# Nanobody variants against a Methanomethylovorans reductase

The surface this nanobody covers is a patch of loops and helix segments, with hydrophobic side chains set among charged ones, on 2,5-diamino-6-ribosylamino-4(3H)-pyrimidinone 5'-phosphate reductase from Methanomethylovorans. Every structure and outcome here comes from computation, not from an experiment.

Target sequence: MEGIKVRMHNAISLDGSILHFEPDLRQFYQLSAVFNADMVLVGSNTAKTGIEMFYPAIPKEESADFIKPLDKSQHCLPWIIPDSKGILKDVLHVLRRYEHCRDIIVLLTEKTPVSYIKYLEEREYDHHVVGHDHVDLRKALELVSQRYGARTIVTDAGATLNCQLLEQRLVDEISLLVSPVIVGDISVNLFTKLHSPKGGLKLELVKQEVLENDCIWLLYRVRYEQ

Starting nanobody: EVQLVESGGRLVRTGGSLRLSCAASGFTFSSKTMGWFRQAPGKEREVVAAINLKGDVTWHADSVKGRFTISRDNAKNTVYLQMNSLKPEDTAVYYCAAKGSSERLNRDVIYWGQGTQVTVSS

Backbone model:
């Protein structure tokens, strides 16, 4: 935790779903901007699902997609995506074009297919091998701190990546934008994959704020037991 | 010290040609994506061409496609913009830009040249 701070930042429904409701993206990104993060850690499955939901037909690549973007706003952040299996192959250009994504840094393993590495190289995506069979999240955070000068990382990920970070004691704070919506039985809960310690993972409230459109912002500090 | 120095801008008649050059120093040139931007009076700076690290993939804005060609010579640390069939609306200050990833100390920073004036007369 020393030297780099990791904050989860998620839009959720009142009942904890990360899917099947329309999040207030304007307030979501406003909160992220005030947070003054250096980079965003994005889950590969979350990114893939988001693309599939919003793009029924994947746009074709164009010449510009093979060249590192020169014309991106400094008001958006670079994204770090663990994707050792290459599930985002052929769709990264959709994310790279997104207004809130400055560029993408892909985290790989020694097992990552050579074809995915060639795909990344041809399109000038930054990529780093960090881990053997799985992305080593602790080493990945150290690498981005050293290589990119990152001091504060905000996550925008689903249950898998966020719960892995929590289980490895790598999350310092949890920021939740709560929408006034109950999703119900089709809910995909943010913490559903957490193998919590006995008695649950404890939190300390740092801040709460009522926002526009009946949204509530909650900021918790994570209290890991010794 | 990072430096990008543009040259070749001048007054030229409509239909004429120019070649702009940008000499780079102070960084590993072959590790930088290169581009040309322009800014006309009273307008925002816009990208007109970009080229990848190897020089084998290029992109050109629709307003200049077929008339302008970006190229690079990594041995000479130089990026070029060949400008043909020039029009008065091409009048602008042209800027060379470099953007890296994976530099030692690891900042994804865009570097700018000082600009060179291109004026296209009727």
């Amino acid at each position: 935790m020393e030297g780099i701070k990791v904050r989860m930042h998620n839009a959720i429904s009142l009942d904890g779903s990360i899917l099947h409701f329309e999040p207030d993206l304007r307030q979501f990104y406003q909160l992220s901007a005030v947070f003054n993060a250096d980079m965003v850690l994005v889950g590969s499955n979350t990114a893939k699902t988001g693309i599939e939901m919003f793009y029924p037909a994947i746009p074709k690549e164009e010449s510009a997609d093979f060249i590192k973007p020169l014309d991106k706003s400094q008001h958006c952040l670079p994204w770090i995506i663990p994707d050792s299996k290459g599930i985002l192959k052929d769709v990264l250009h959709v994310l790279r074009r997104y207004e809130h994504c400055r560029d993408i840094i892909v985290l790989l393993t020694e097992k990552t297919p050579v074809s995915y590495i060639k795909y990344l190289e041809e399109r000038e995506y930054d990529h780093h091998v960090v881990g053997h069979d799985h992305v080593d999240l602790r080493k990945a955070l150290e690498l981005v701190s050293q290589r990119y000068g990152a001091r504060t990382i905000v996550t925008d990920a689903g249950a898998t990546l966020n719960c892995q970070l929590l289980e490895q004691r790598l999350v310092d704070e949890i920021s939740l934008l709560v929408s006034p919506v109950i999703v119900g039985d089709i809910s995909v809960n943010l913490f559903t994959k957490l193998h919590s310690p006995k008695g649950g993972l404890k939190l300390e409230l740092v801040k709460q704020e009522v926002l526009e459109n009946d949204c509530i912002w909650l900021l918790y500090r994570v209290r890991y037991e010794q | 010290e990072v430096q990008l120095v543009e040259s070749g801008g001048r007054l030229v008649r409509t239909g004429g040609s120019l070649r702009l050059s940008c000499a780079a120093s102070g960084f590993t040139f072959s590790s930088k994506t290169m581009g040309w931007f322009r800014q006309a009076p009273g307008k925002e700076r816009e990208v007109v061409a970009a080229i990848n690290l190897k020089g084998d993939v290029t992109w050109h804005a629709d307003s200049v496609k077929g008339r302008f060609t970006i190229s690079r010579d990594n041995a000479k640390n130089t990026v070029y913009l060949q400008m043909n069939s020039l029009k008065p609306e091409d009048t602008a200050v042209y800027y060379c830009a470099a953007k890296g990833s994976s530099e030692r100390l690891n900042r994804d920073v865009i570097y700018w040249g000082q600009g060179t004036q291109v004026t296209v007369s009727s």

Residues are numbered sequentially along each chain, not by an antibody scheme. In the starting model, binder residues T33, F37, V47, A50, V57, W59 and K99 lie along the target stretch from A64 to D71. Hydrogen bonds link binder T33 and the backbone of L53 to target E124, and binder S101 to target D126. Each mutant is made from the parent, meaning the best design so far, and is compared with it. All changes are in the binder.

1. E103W puts a large aromatic ring in place of a CDR3 glutamate that only grazes target R147. The mutant is predicted to bind far more weakly, and the parent stays. It cannot be placed on the target with confidence, so no contacts explain the loss. Removing a negative charge near the arginine and adding bulk are both possible causes.

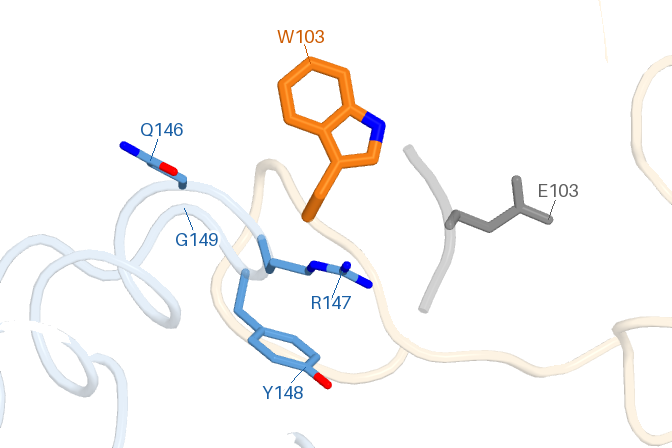
E103W laid onto the parent's pose near target Q146, R147, Y148 and G149, with the old side chain gray, the new one orange and target residues blue, as in all close-ups. These views use one predicted model apiece and draw its polar contacts as dashes; the description keeps to bonds found in a majority of the models.

2. S102N+N106Y alters two CDR3 residues, of which S102 lightly touches target D126 and N106 lightly touches target Y148. Predicted binding is about the same, and neither change is kept. N102 has no consistent partner, while Y106 rests against target R147 and shares a backbone hydrogen bond with Y148. Either these contacts add little or the two changes offset each other.

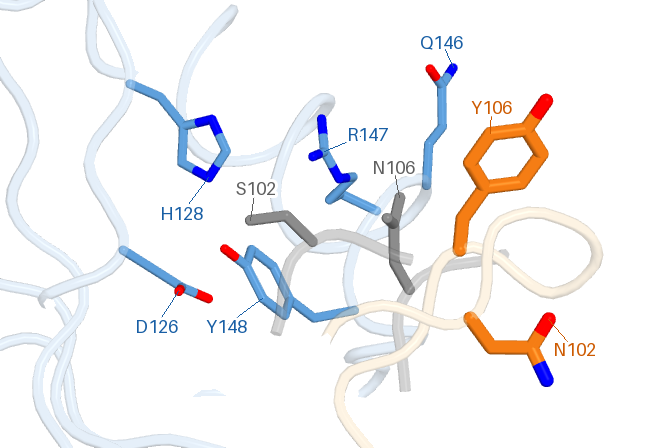
S102N+N106Y with target D126, H128, Q146, R147 and Y148.

3. W59I shrinks the CDR2 tryptophan that lies against target A64. This is predicted to impair binding, so the tryptophan stays. The isoleucine touches target S63 and I67 as well as A64, but reaching more residues need not mean a better fit. The broad, flat indole may cover this helical segment better than a short branched chain.

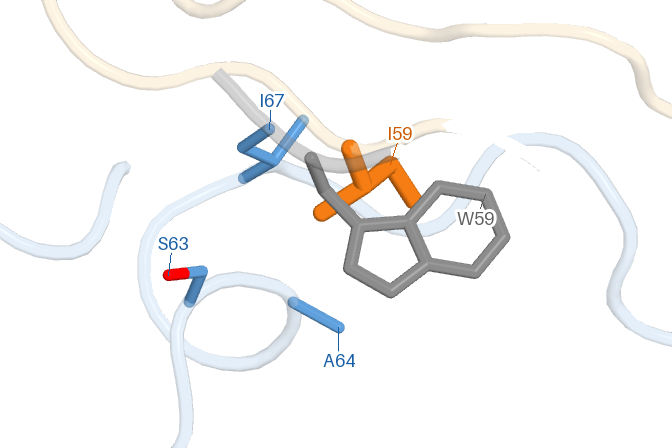
W59I beside target S63, A64 and I67.

4. T33A trims a CDR1 threonine that sits against target K68 and L70 and hydrogen bonds to E124. The result is a large predicted loss, and the change is dropped. The modelled placement is unreliable, but alanine lacks both the hydroxyl and the branch methyl of threonine, so it probably gives up the hydrogen bond and some packing together.

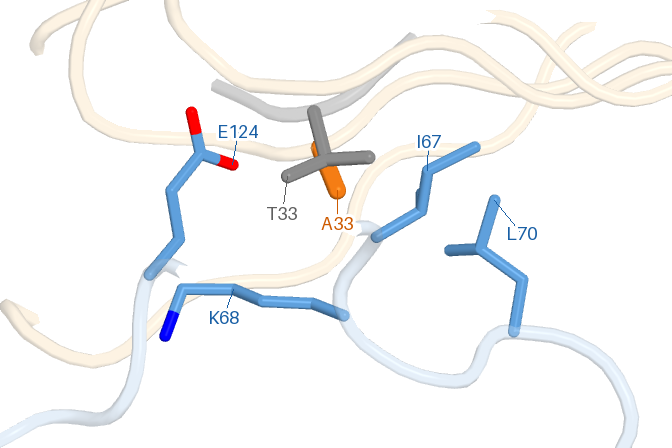
T33A with target I67, K68, L70 and E124.

5. T33W places the largest side chain at that same position, where threonine meets target K68, L70 and E124. It is predicted to destabilize the complex severely, and T33 is retained. Again no dependable arrangement emerges. Since both a smaller and a larger residue fare badly, the site seems to call for threonine's particular combination of compact shape and polar group.

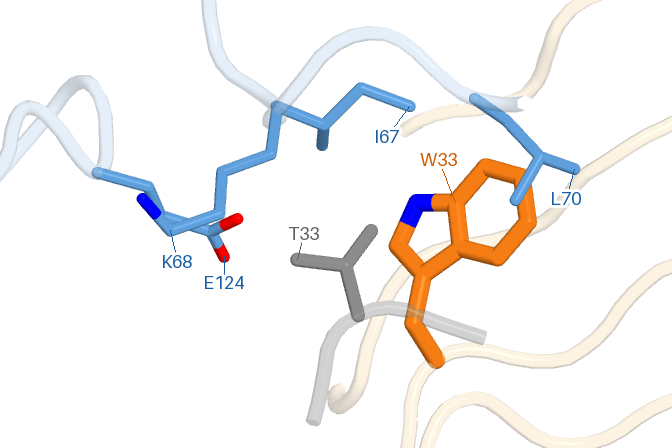
T33W with target I67, K68, L70 and E124.

6. S102I+D108T replaces a CDR3 serine in marginal contact with target D126 and a CDR3 aspartate that has no regular target partner. Together they are predicted to diminish binding greatly, and both are discarded. The model is too uncertain to read contacts from, and the loss cannot be assigned to either change. A hydrophobic group near a carboxylate, or an altered loop shape, could be responsible.

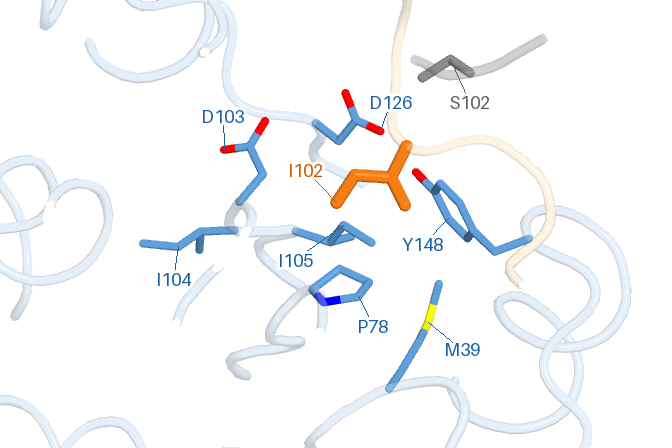
S102I laid onto the parent's pose, among target residues including D103, I105, D126 and Y148.

7. G100A adds a methyl group to a CDR3 glycine that just brushes target K68. The predicted loss is large, so the glycine remains. The mutant has no well-defined position on the target. Glycine permits backbone angles and close approaches that other residues do not, and the loop may depend on one of these.

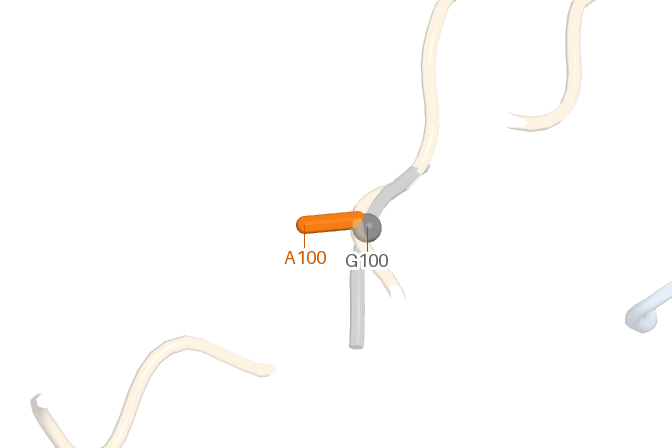
G100A, with no target residue near enough to be drawn.

8. S101Y exchanges the CDR3 serine that hydrogen bonds to target D126 for tyrosine. The mutant is predicted to bind more tightly and becomes the parent. Y101 gives up the bond to D126 and lies against target R147 instead. Binder D108 gains a backbone hydrogen bond with R147, although it also comes near the like charge of target D126, and binder V57 now meets target S63. Aromatic rings pair well with arginine side chains, so the tyrosine probably helps seat CDR3 against this helix.

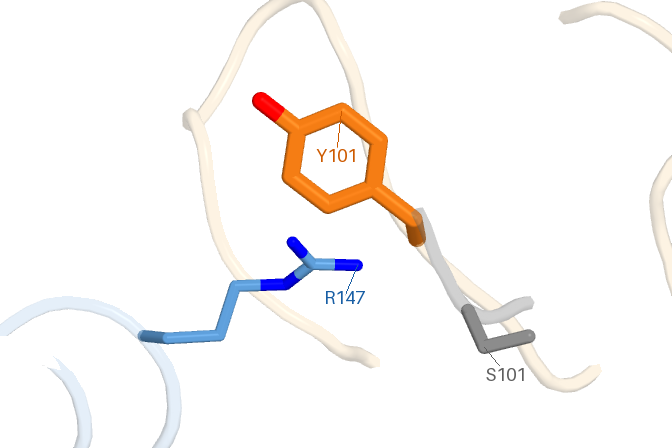
S101Y beside target R147, with the previous binder laid onto the new pose.

9. I51M swaps a branched CDR2 residue, in faint contact with target I67, for a longer and more flexible one. It is predicted to impair binding severely and is not carried forward. The methionine touches I67 just as faintly, so the contacts do not explain the result. This position usually faces a nanobody's core, and isoleucine may be supporting the shape of CDR2.

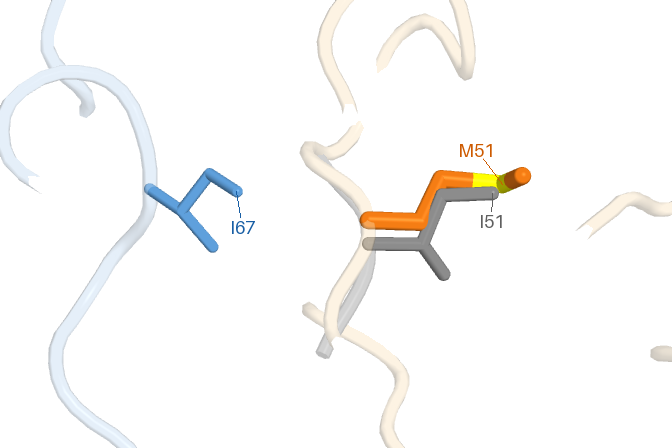
I51M near target I67.

10. N52H+T58Q changes two lightly engaged CDR2 residues: N52 skims target F66, I67 and E124, and T58 skims target S63 and I67. The pair is predicted to bind much more weakly, leaving the parent in place. No trustworthy complex is obtained. Both replacements are larger and might crowd the target around I67, but this mutant cannot separate their effects.

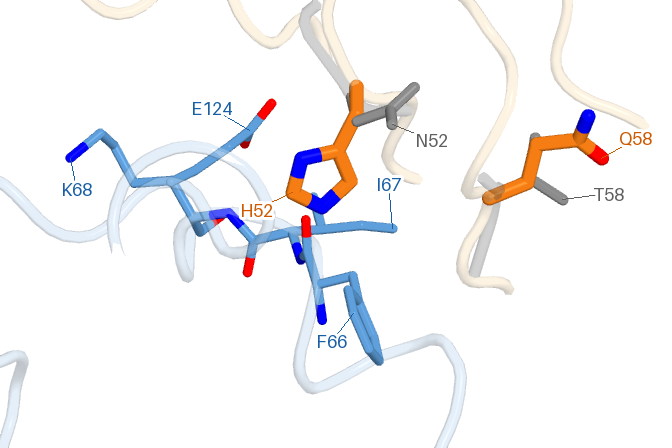
N52H+T58Q laid onto the parent's pose, with target F66, I67, K68 and E124.

11. N52V changes only the asparagine that borders target F66, I67 and E124. A large predicted loss follows, and N52 stays. The binder's placement is again uncertain, but position 52 is now shown to be sensitive by itself. Asparagine may offer a shape and hydrogen bonding pattern that branched, nonpolar valine cannot, and perhaps histidine cannot either.

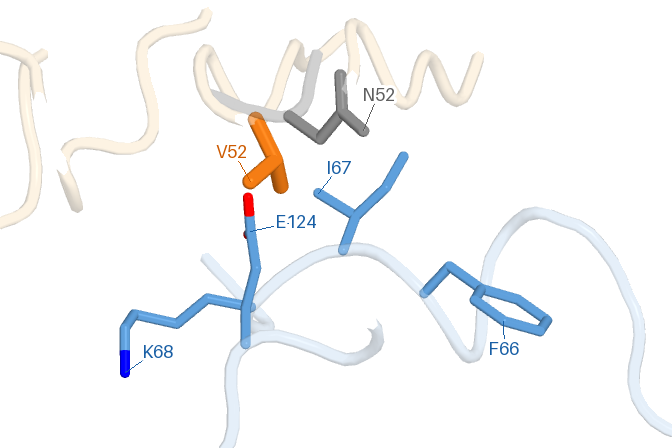
N52V laid onto the parent's pose, with target F66, I67, K68 and E124.

12. L53S puts a small polar residue in place of a CDR2 leucine that leans on target E124 and bonds to it through the backbone. Predicted binding is essentially unchanged, and the parent is kept. The backbone bond survives, the serine adds its own hydrogen bond to E124, and binder N52 settles against that glutamate. These contacts plausibly make up for the lost leucine packing.

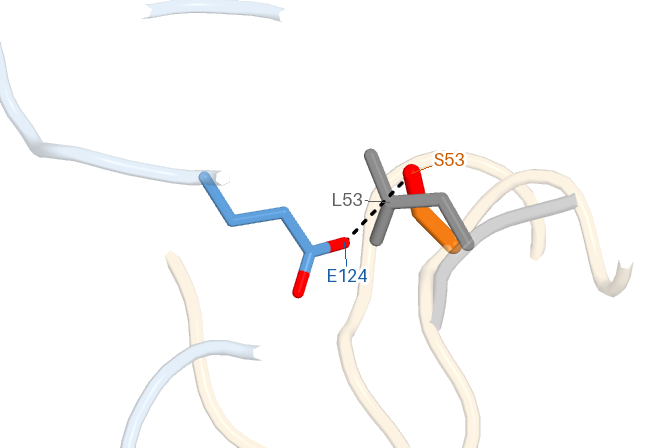
L53S beside target E124.

13. K99R keeps the positive charge of a CDR3 lysine that lies along target K68 and L70 and hydrogen bonds to the backbone of P69. The change is predicted to stabilize the complex, and it joins S101Y in the parent. R99 preserves those contacts and adds a salt bridge to target D103, though its charge sits close to that of K68. Meanwhile binder D108 loses its backbone bond and salt bridge to target R147 and its contact with Y148. Arginine's longer reach may help, but with so many contacts traded the cause is uncertain.

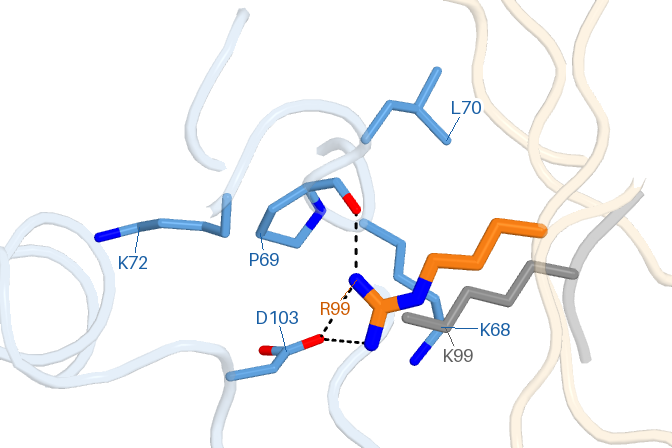
K99R with target K68, P69, L70, K72 and D103.

14. N106Y, now on its own, enlarges a CDR3 asparagine at the fringe of target Q146, R147, Y148 and G149. There is no clear predicted gain or loss, and the change is left out. The tyrosine touches the same residues just as loosely. Together with mutant 2, this suggests that the position has room for a ring but draws little benefit from one.

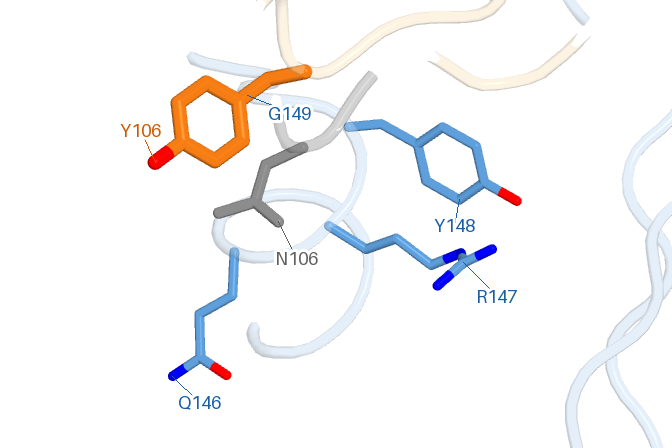
N106Y near target Q146, R147, Y148 and G149.

15. L53R+N106K introduces two positive charges. In the parent, L53 bonds to target E124 through its backbone, and N106 grazes the target from Q146 to G149. The combination is predicted to boost binding, and both changes enter the parent. R53 keeps the backbone bond, lies against E124 and forms a salt bridge with it, while K106 remains peripheral. Elsewhere, binder Y101 gains contact with target Y148, and binder D108 forms a salt bridge with target K68. Binder R99 loses both its bridge to target D103 and its close approach to the charge of K68. Pairing R53 with E124 is the most direct explanation, but neither change is tested alone, so the credit belongs to the pair.

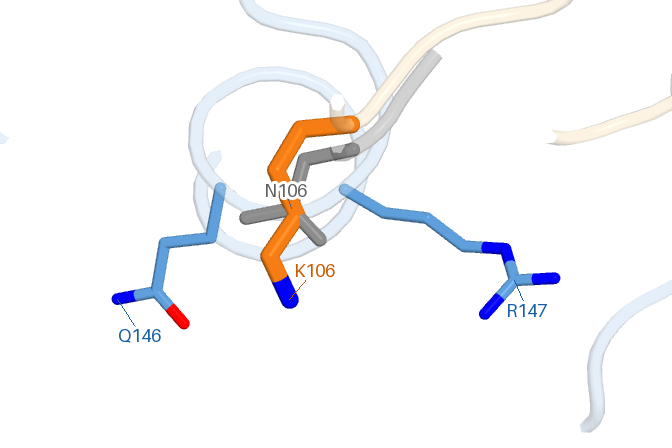
N106K near target Q146 and R147.

16. R99L removes the charge from the CDR3 arginine, which in this parent rests on target K68 and L70 and lies near the like charge of target R102. The mutant is predicted to bind about as tightly as the parent, which is retained. Leucine keeps the packing on K68 and L70 without the repulsion. In this setting, nonpolar contact appears to matter more at position 99 than charge does.

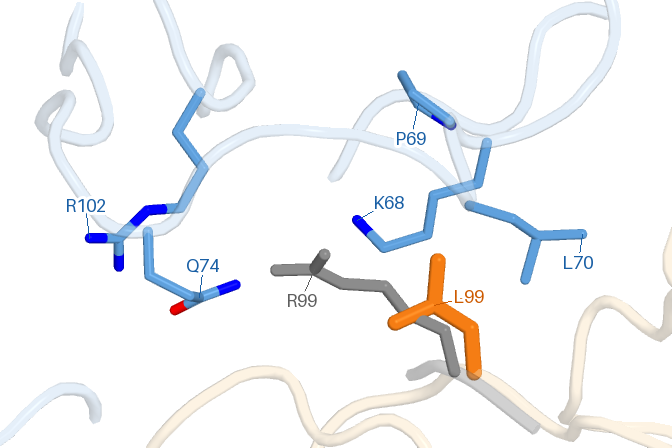
R99L with target K68, P69, L70, Q74 and R102.

The best design overall is mutant 15, which carries L53R+K99R+S101Y+N106K relative to the start. It is predicted to bind far more tightly than the starting nanobody, and its interface is modelled with confidence.

Final nanobody: EVQLVESGGRLVRTGGSLRLSCAASGFTFSSKTMGWFRQAPGKEREVVAAINRKGDVTWHADSVKGRFTISRDNAKNTVYLQMNSLKPEDTAVYYCAARGYSERLKRDVIYWGQGTQVTVSS

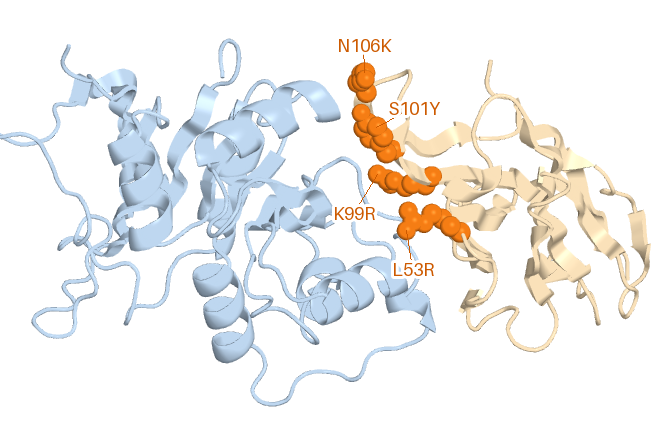
The whole final complex, with the target pale blue, the binder pale orange and the side chains that differ from the start as orange spheres.

The predictions favor a binder that fits closely along the target stretch from S63 to D71 while also holding E124 and the helix end at R147 and Y148. Binder position 33 is best as threonine, which touches target K68 and L70 and hydrogen bonds to E124. Tryptophan is preferred to isoleucine at 59, over target A64. Position 99 calls for a side chain that lies against target K68 and L70: arginine ranks above lysine, and leucine does about as well as arginine in the final design. Binder F37, V47, A50 and V57 supply further packing along this stretch, though none is varied.

Beside target E124, the backbone hydrogen bond from binder position 53 persists with every residue tried. The favored side chain there is arginine, which adds a salt bridge, in combination with lysine at the peripheral position 106. At 101, the predictions favor tyrosine, with its ring against target R147 and Y148, over a serine bonded to D126.

The changes to avoid are alanine or tryptophan at 33 and the replacements tried at binder I51, N52, G100 and E103, along with the pair S102I+D108T. Apart from T33, these residues have little contact with the target in their parents, yet the changes bring large predicted losses. Against this target, light contact does not mean that a position is free to vary.